# A nanobody at the helical face of an ArsR family regulator

A leucine on one of the target's helices sits where the nanobody's CDR3 and framework meet, within a site that mixes hydrocarbon side chains with lysines and glutamates. The target is an ArsR family transcriptional regulator from a Candidatus Aenigmatarchaeota archaeon, possibly a single domain of it.

Target sequence: MLWDDVSFVLGSPLAKKILIVINESKEPIAPVQISKLTKIQRTNVSKKLIPLVEKKLVICVNPESRKWRFYEITPKGREVLEKLNRMQ

Starting nanobody (VHH, 125 residues): EVQLQASGGGFVQPGGSLRLSCAASGYISSSRVIGWFRQAPGKEREFVSAIFGSVETFTYYADSVKGRFTISRDNSKNTVYLQMNSLRAEDTATYYCAPMSLGSLLTGSTSIAYWGQGTQVTVSS

Computed backbone of the complex, before any changes:
């Protein structure tokens, strides 16, 4: 459940970076922007967004778009990051 | 409203080093983006470096300083540092620190509401 999601993010440095950047954005953010901020190649950002959405840690706010899609963190995603922060 | 004060400037020879400090008058969340900027006489203010992050630290550098400058943070002292190594005459400027947004990093914007006082760095032989 939630601890499975914490373990996933903890064990995936790319997913952790992506989730953190999405959380710190005050506006929905696109994969190309995430790529710029994280220095992760855009294709790898897109690949890691799939499980983050499946686990409901982030959500695409405009899934119907044929151009840039934008993502934001969910309450569950914030909870995962809070638990990771407490483990430091 | 938190005020940021830059300090640590001075006179240094080319190739030398300086460490600037950006101290806050109040608490700054580690997720808050703090940026360093500089302005040389007759030039526009430009981005130098930025730091943010709580679980993982993210750092950013302008191409002109990459590899020579290092930004860091000491949360126990509520202070951000800019370590400047291999200084060149072109680094001569007044340096400022200010809070900024991730949006500003993405666009390269220097539209900041309040800059505060800066600290002078002069690199000359």
């Amino acid at each position: 459940m939630l601890w499975d999601d914490v373990s996933f993010v903890l064990g995936s440095p790319l997913a952790k970076k992506i989730l953190i950047v999405i959380n710190e954005s005050k506006e929905p953010i696109a994969p190309v922007q995430i790529s710029k901020l994280t220095k992760i190649q855009r294709t790898n950002v897109s690949k890691k967004l799939i499980p983050l959405v499946e686990k409901k840690l982030v959500i695409c706010v405009n899934p119907e778009s044929r151009k840039w899609r934008f993502y934001e963190i969910t309450p569950k995603g914030r909870e995962v990051l809070e638990k990771l922060n407490r483990m430091q | 409203e938190v005020q940021l004060q830059a300090s640590g400037g001075g006179f240094v020879q080319p190739g030398g080093s300086l460490r600037l400090s950006c101290a806050a008058s109040g608490y700054i969340s580690s997720s808050r983006v703090i940026g360093w900027f500089r302005q040389a006489p007759g030039k526009e203010r430009e981005f130098v470096s930025a730091i943010f992050g709580s679980v993982e630290t993210f750092t950013y550098y302008a191409d002109s300083v990459k590899g020579r400058f290092t930004i860091s943070r000491d949360n126990s002292k509520n202070t951000v540092y800019l370590q400047m190594n291999s200084l060149r005459a072109e680094d001569t400027a007044t340096y400022y620190c200010a809070p900024m947004s991730l949006g500003s990093l993405l666009t390269g914007s220097t539209s900041i509401a309040y800059w505060g006082q800066g600290t002078q760095v002069t690199v000359s032989s």

Residues are numbered sequentially along each chain, without an antibody numbering scheme. All structures and changes in binding are computed, and none has been checked by experiment. Each trial mutates the parent sequence, the best design so far, and is compared with it.

## CDR1 and the adjoining CDR2 loop

The first trial, S31N in CDR1, reduces predicted binding. The serine donates a hydrogen bond to target E24, whereas the asparagine variant has no reliable docked arrangement. Asparagine can also donate hydrogen bonds, so the cause is unclear. Serine stays.

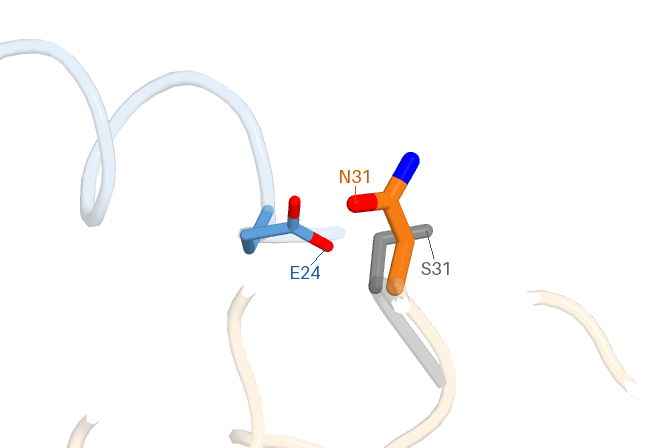
S31N beside target E24, with the old side chain gray, the new one orange and target residues blue. Dashes in these pictures mark polar contacts in a single prediction; the description keeps to bonds found in a majority of the models.

Pairing R32E in CDR1 with F58D in CDR2 also lowers predicted binding. R32 lies near the like charge of target K26, and F58 rests against target K17, I20, V21 and T38. The variant cannot be placed with confidence. Any relief of repulsion may be outweighed by putting a carboxylate on a largely nonpolar patch, although the two effects are not separated.

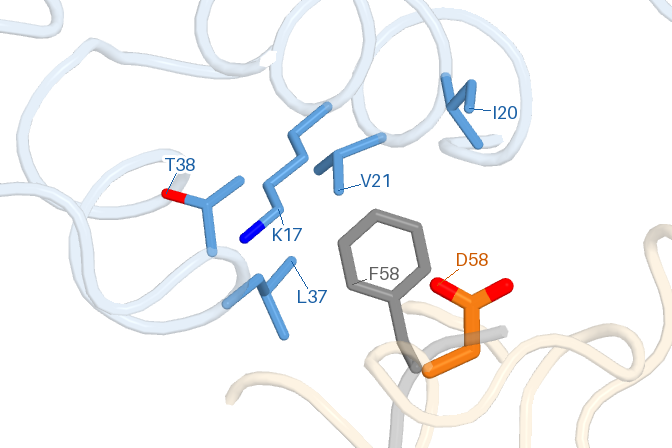
F58D, overlaid on the parent's pose, with target K17, I20, V21, L37 and T38.

With V55I in CDR2, predicted binding is improved. Valine packs against target K16, I20 and N85, and its backbone hydrogen-bonds to Q88. Isoleucine gives up that bond but keeps the packing and reaches target L81, while nanobody E56 gains a salt bridge to target K16. The extra carbon probably fills the hydrophobic surface more completely. V55I enters the parent sequence.

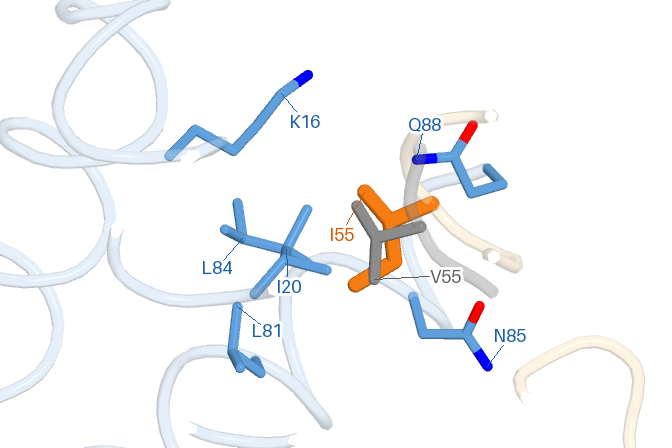
V55I among target K16, I20, L81, L84, N85 and Q88.

## CDR2 against the target's helices

F52I and I55R together, both in CDR2, greatly reduce predicted binding. In the parent, F52 lies against target E24 and I55 occupies the surface around target I20 and L81; the variant finds no dependable pose. Arginine would bring positive charge near target K16, and isoleucine lacks the flat face of F52. Either could be responsible.

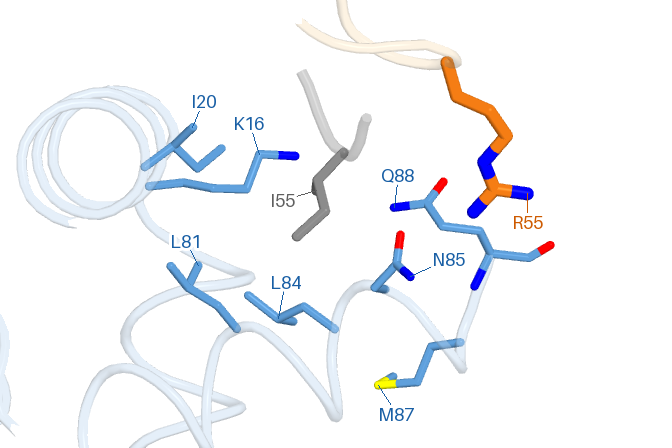
I55R, superimposed on the parent's pose, with target K16, I20, L81, L84, N85, M87 and Q88.

Predicted binding is reduced by I55H alone. Histidine packs against target Q88 in place of K16, I20, L81 and N85, and the salt bridge from nanobody E56 to target K16 disappears. A polar ring seems a poor substitute for a branched hydrocarbon here, and isoleucine is retained.

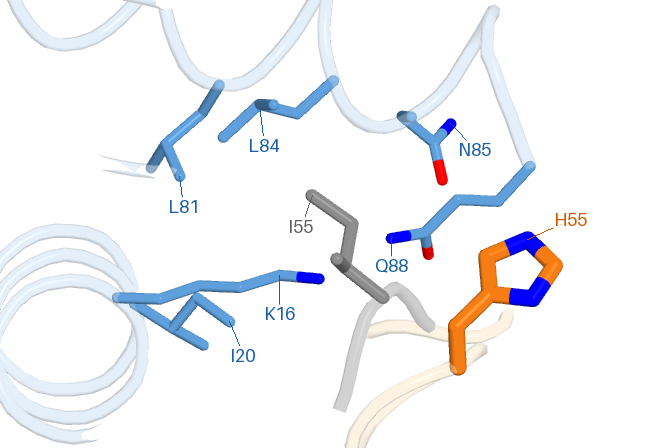
I55H with target K16, I20, L81, L84, N85 and Q88.

S31Y leaves predicted binding essentially unchanged. In the current parent S31 only grazes target E24, and tyrosine merely brushes N23, E24, L81 and N85. Nanobody S54 gains a hydrogen bond to target N85, and I55 reaches target L84, but these additions bring no clear advantage. The mutation is not kept.

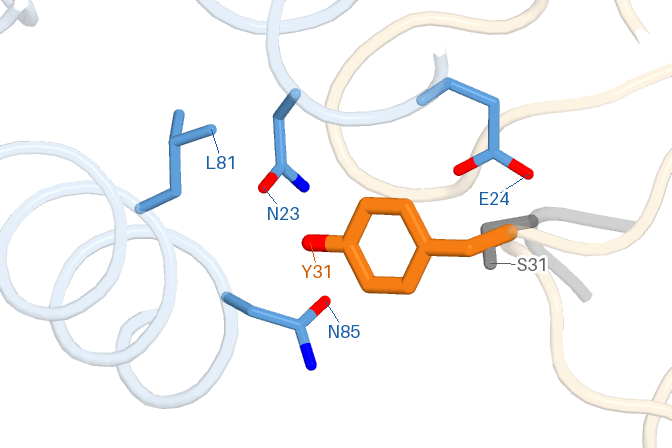
S31Y near target N23, E24, L81 and N85.

F52S lowers predicted binding. The ring's packing on target E24 is lost, and serine makes no lasting contact. Although nanobody S101 now meets target K26, I55 loses target K16, and the backbone hydrogen bonds from nanobody T59 and L106 to target K39 and K36 vanish. Such scattered losses suggest that F52 helps seat the whole interface.

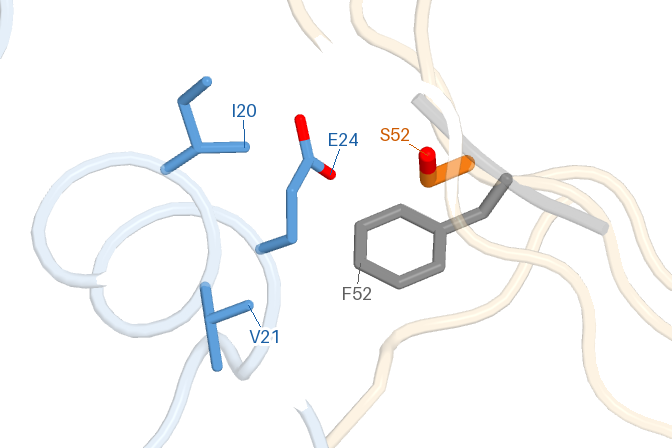
F52S with target I20, V21 and E24.

## The hydrophobic contacts and their margins

Combining F58Q with L106N in CDR3 causes a large reduction in predicted binding. F58 covers the patch around target I20 and V21, while L106 packs against target Q33, K36 and L37 and hydrogen-bonds through its backbone to K36. No trustworthy pose remains. Both amides replace hydrophobic side chains, a plausible cost that cannot be divided between them.

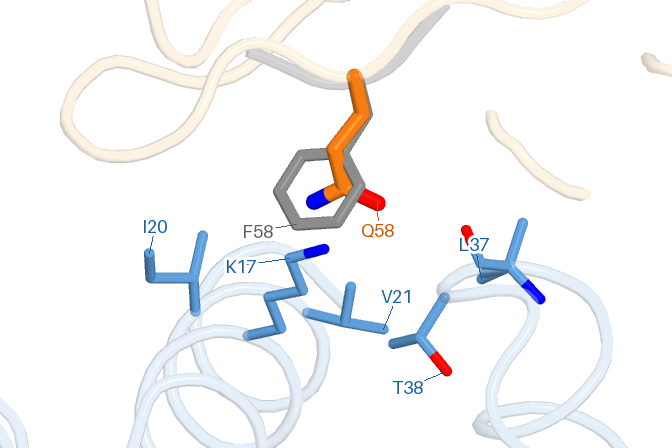
F58Q, overlaid on the parent's pose, with target K17, I20, V21, L37 and T38.

S31N, now tested in the parent carrying I55, improves predicted binding. Like serine, asparagine hardly touches target E24. The gains lie in CDR2, where S54 hydrogen-bonds to target N85 and, through its backbone, to Q88, and I55 packs against target L84. The effect appears indirect, and since tyrosine produced some of the same contacts, they explain it only partly. The contrast with the first trial suggests that a mutation's value depends on its background. N31 is carried forward.

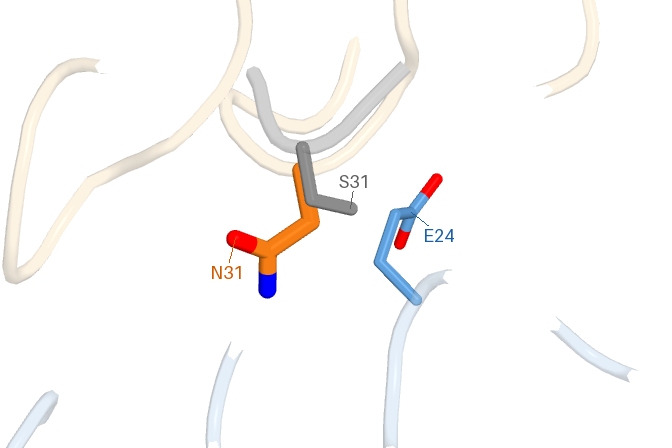
S31N beside target E24.

For R32N with F58Y, predicted binding is sharply reduced. R32 makes only a glancing contact with target E24, whereas F58 packs against target K17, I20 and V21. The variant's placement is uncertain. Tyrosine's hydroxyl may be hard to accommodate on that patch, but a role for R32 in shaping CDR1 cannot be excluded.

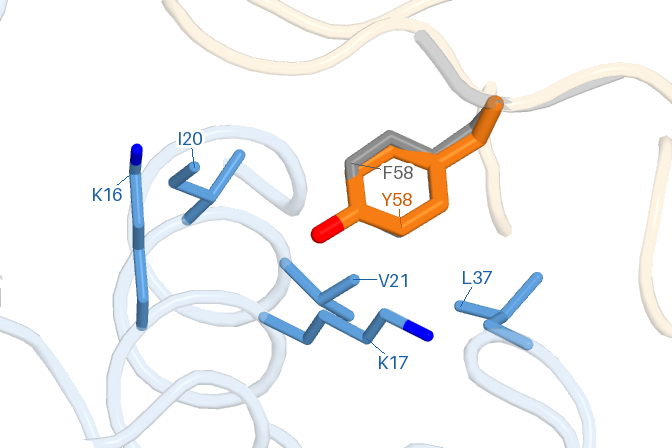
F58Y with target K16, K17, I20, V21 and L37.

F52Y by itself strongly reduces predicted binding. Phenylalanine packs against target E24, and with tyrosine no convincing complex is obtained. Since the two differ only by a hydroxyl, the position may have little room for added bulk or polarity. The parent is unaltered.

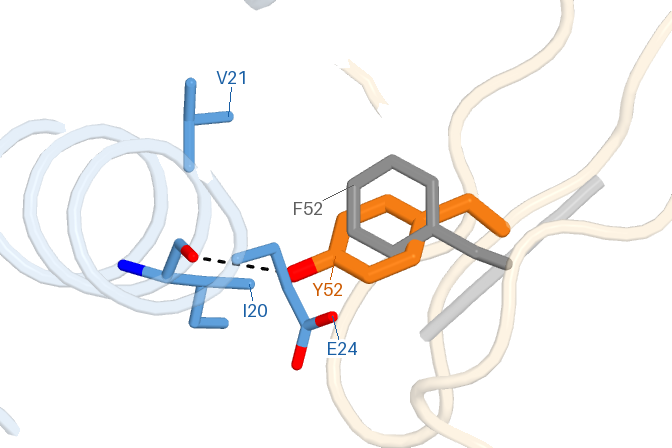
F52Y with target I20, V21 and E24.

## CDR3 and the surrounding interface

Two CDR3 mutations, G103R and I112S, together improve predicted binding. Neither original residue has a stable contact with the target, nor does the new S112. R103, however, packs against target S25 and E27, forms a salt bridge with E27 and hydrogen-bonds to the backbone of P28. Its long, positive side chain suits this acidic loop and is the likelier source of the gain, though it is never tested alone. Both mutations join the parent sequence.

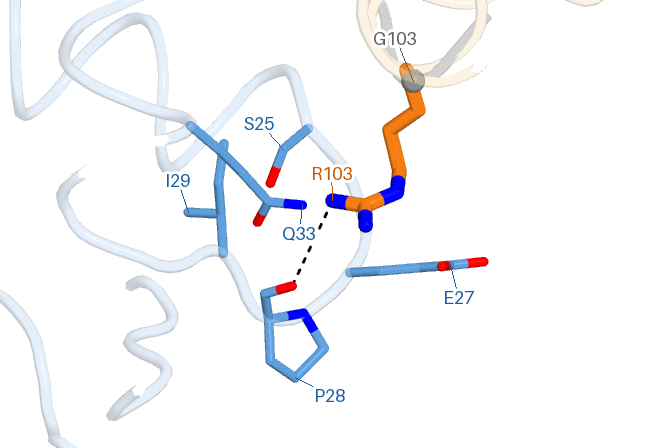
G103R with target S25, E27, P28, I29 and Q33.

Predicted binding falls with N31L in CDR1. Both side chains make only marginal contact with target E24, so the contacts do not explain the difference. Asparagine is retained.

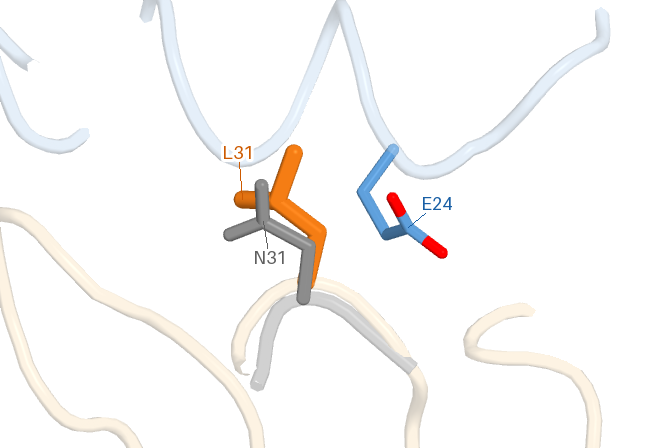
N31L beside target E24.

The CDR2 pair I55D and F58Y reduces predicted binding severely. I55 packs against target K16, I20, L81, L84 and N85, and F58 against target K17, I20 and V21; the variant has no credible pose. Aspartate might seem to complement target K16, but it would place a charge against hydrocarbon. F58Y again shares the trial, so its own contribution stays unresolved.

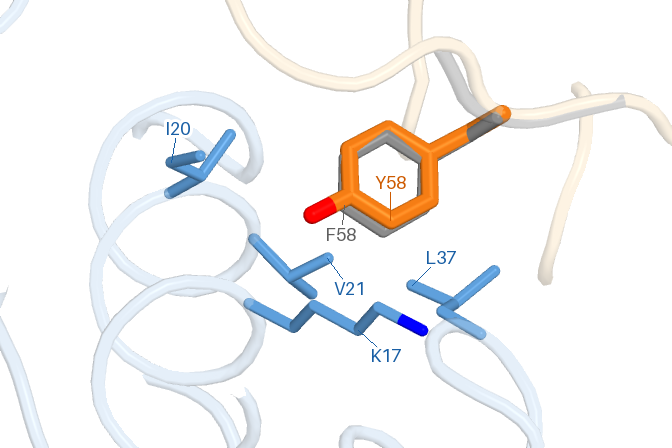
F58Y, superimposed on the parent's pose, with target K17, I20, V21 and L37.

L106E in CDR3 brings a large drop in predicted binding. Leucine lies against target Q33, K36 and L37, and the glutamate variant cannot be docked reliably. Despite the nearby lysine, this position apparently needs nonpolar packing on target L37 and the hydrocarbon stem of K36, a reading that also fits the earlier trial containing L106N.

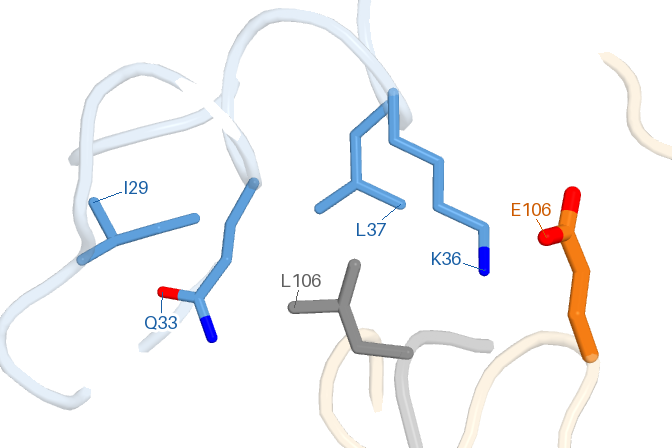
L106E, overlaid on the parent's pose, with target I29, Q33, K36 and L37.

When I55S accompanies F58I, predicted binding is much reduced. Serine only skims target K16 and Q88, while I58 packs against target T38 and K39 in place of K17, I20 and V21. Nanobody N31 and F52 gain packing on target E24 and I20, respectively, but S54 loses its hydrogen bond to target N85. The two smaller side chains seem unable to hold CDR2 in its former position.

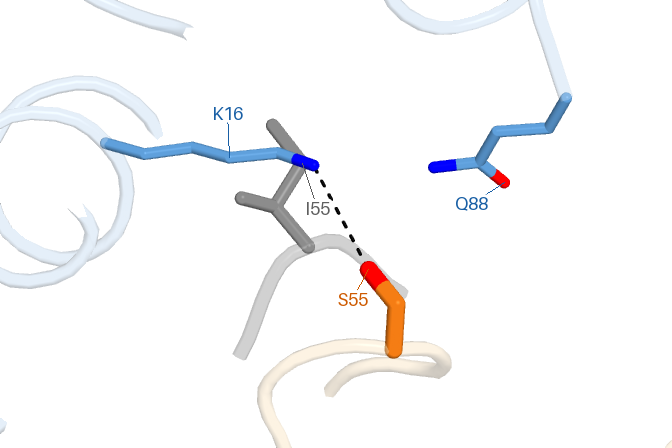
I55S with target K16 and Q88, the parent nanobody overlaid on the new pose.

F52Y, repeated in the parent carrying R103 and S112, again reduces predicted binding greatly. This time tyrosine packs against target E24 just as phenylalanine does, so the contacts leave the loss unexplained. Its recurrence in two backgrounds nevertheless argues against the hydroxyl, and F52 stays.

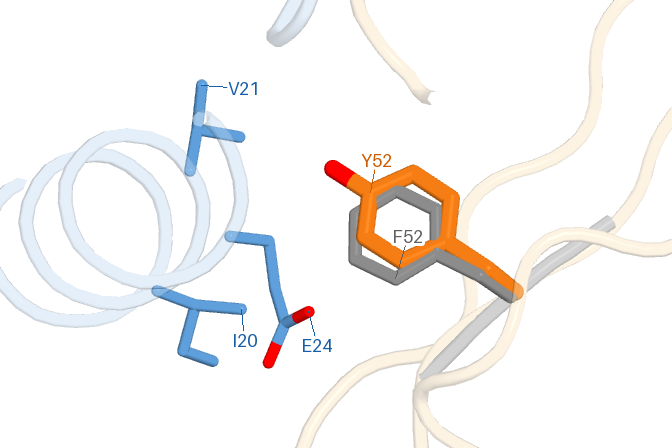
F52Y with target I20, V21 and E24.

## The assembled interface

The best design carries S31N, V55I, G103R and I112S. Its predicted binding is greatly improved over the start, and its interface is modelled with confidence.

Final sequence: EVQLQASGGGFVQPGGSLRLSCAASGYISSNRVIGWFRQAPGKEREFVSAIFGSIETFTYYADSVKGRFTISRDNSKNTVYLQMNSLRAEDTATYYCAPMSLRSLLTGSTSSAYWGQGTQVTVSS

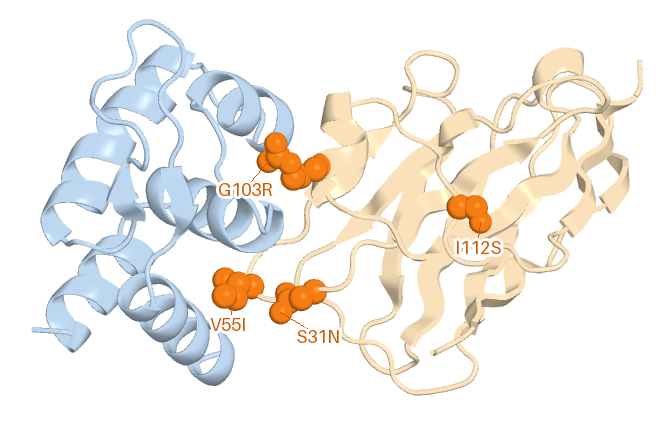
The final complex, with the target pale blue, the nanobody pale orange and the side chains that differ from the start as orange spheres.

The predictions favor hydrophobic side chains on two parts of the target. Around target I20, they favor isoleucine at nanobody position 55, reaching target L81 and L84, and phenylalanine at 58, covering target V21, although F58 is only ever replaced alongside another mutation. Around target L37, they favor leucine at 106, accompanied by the untested nanobody residues Y60, L102 and L105. Position 52 prefers phenylalanine against target E24 to either serine or tyrosine.

Polar contacts border this packing: nanobody E56 pairs with target K16, S54 with target N85, and the T59 backbone with target K39. Arginine at 103, introduced with S112, complements target E27. Asparagine is favored at 31 only in the background containing I55. The predictions argue against polar or charged replacements at 55, 58 and 106, even where a neighboring target lysine seems to invite an acidic side chain.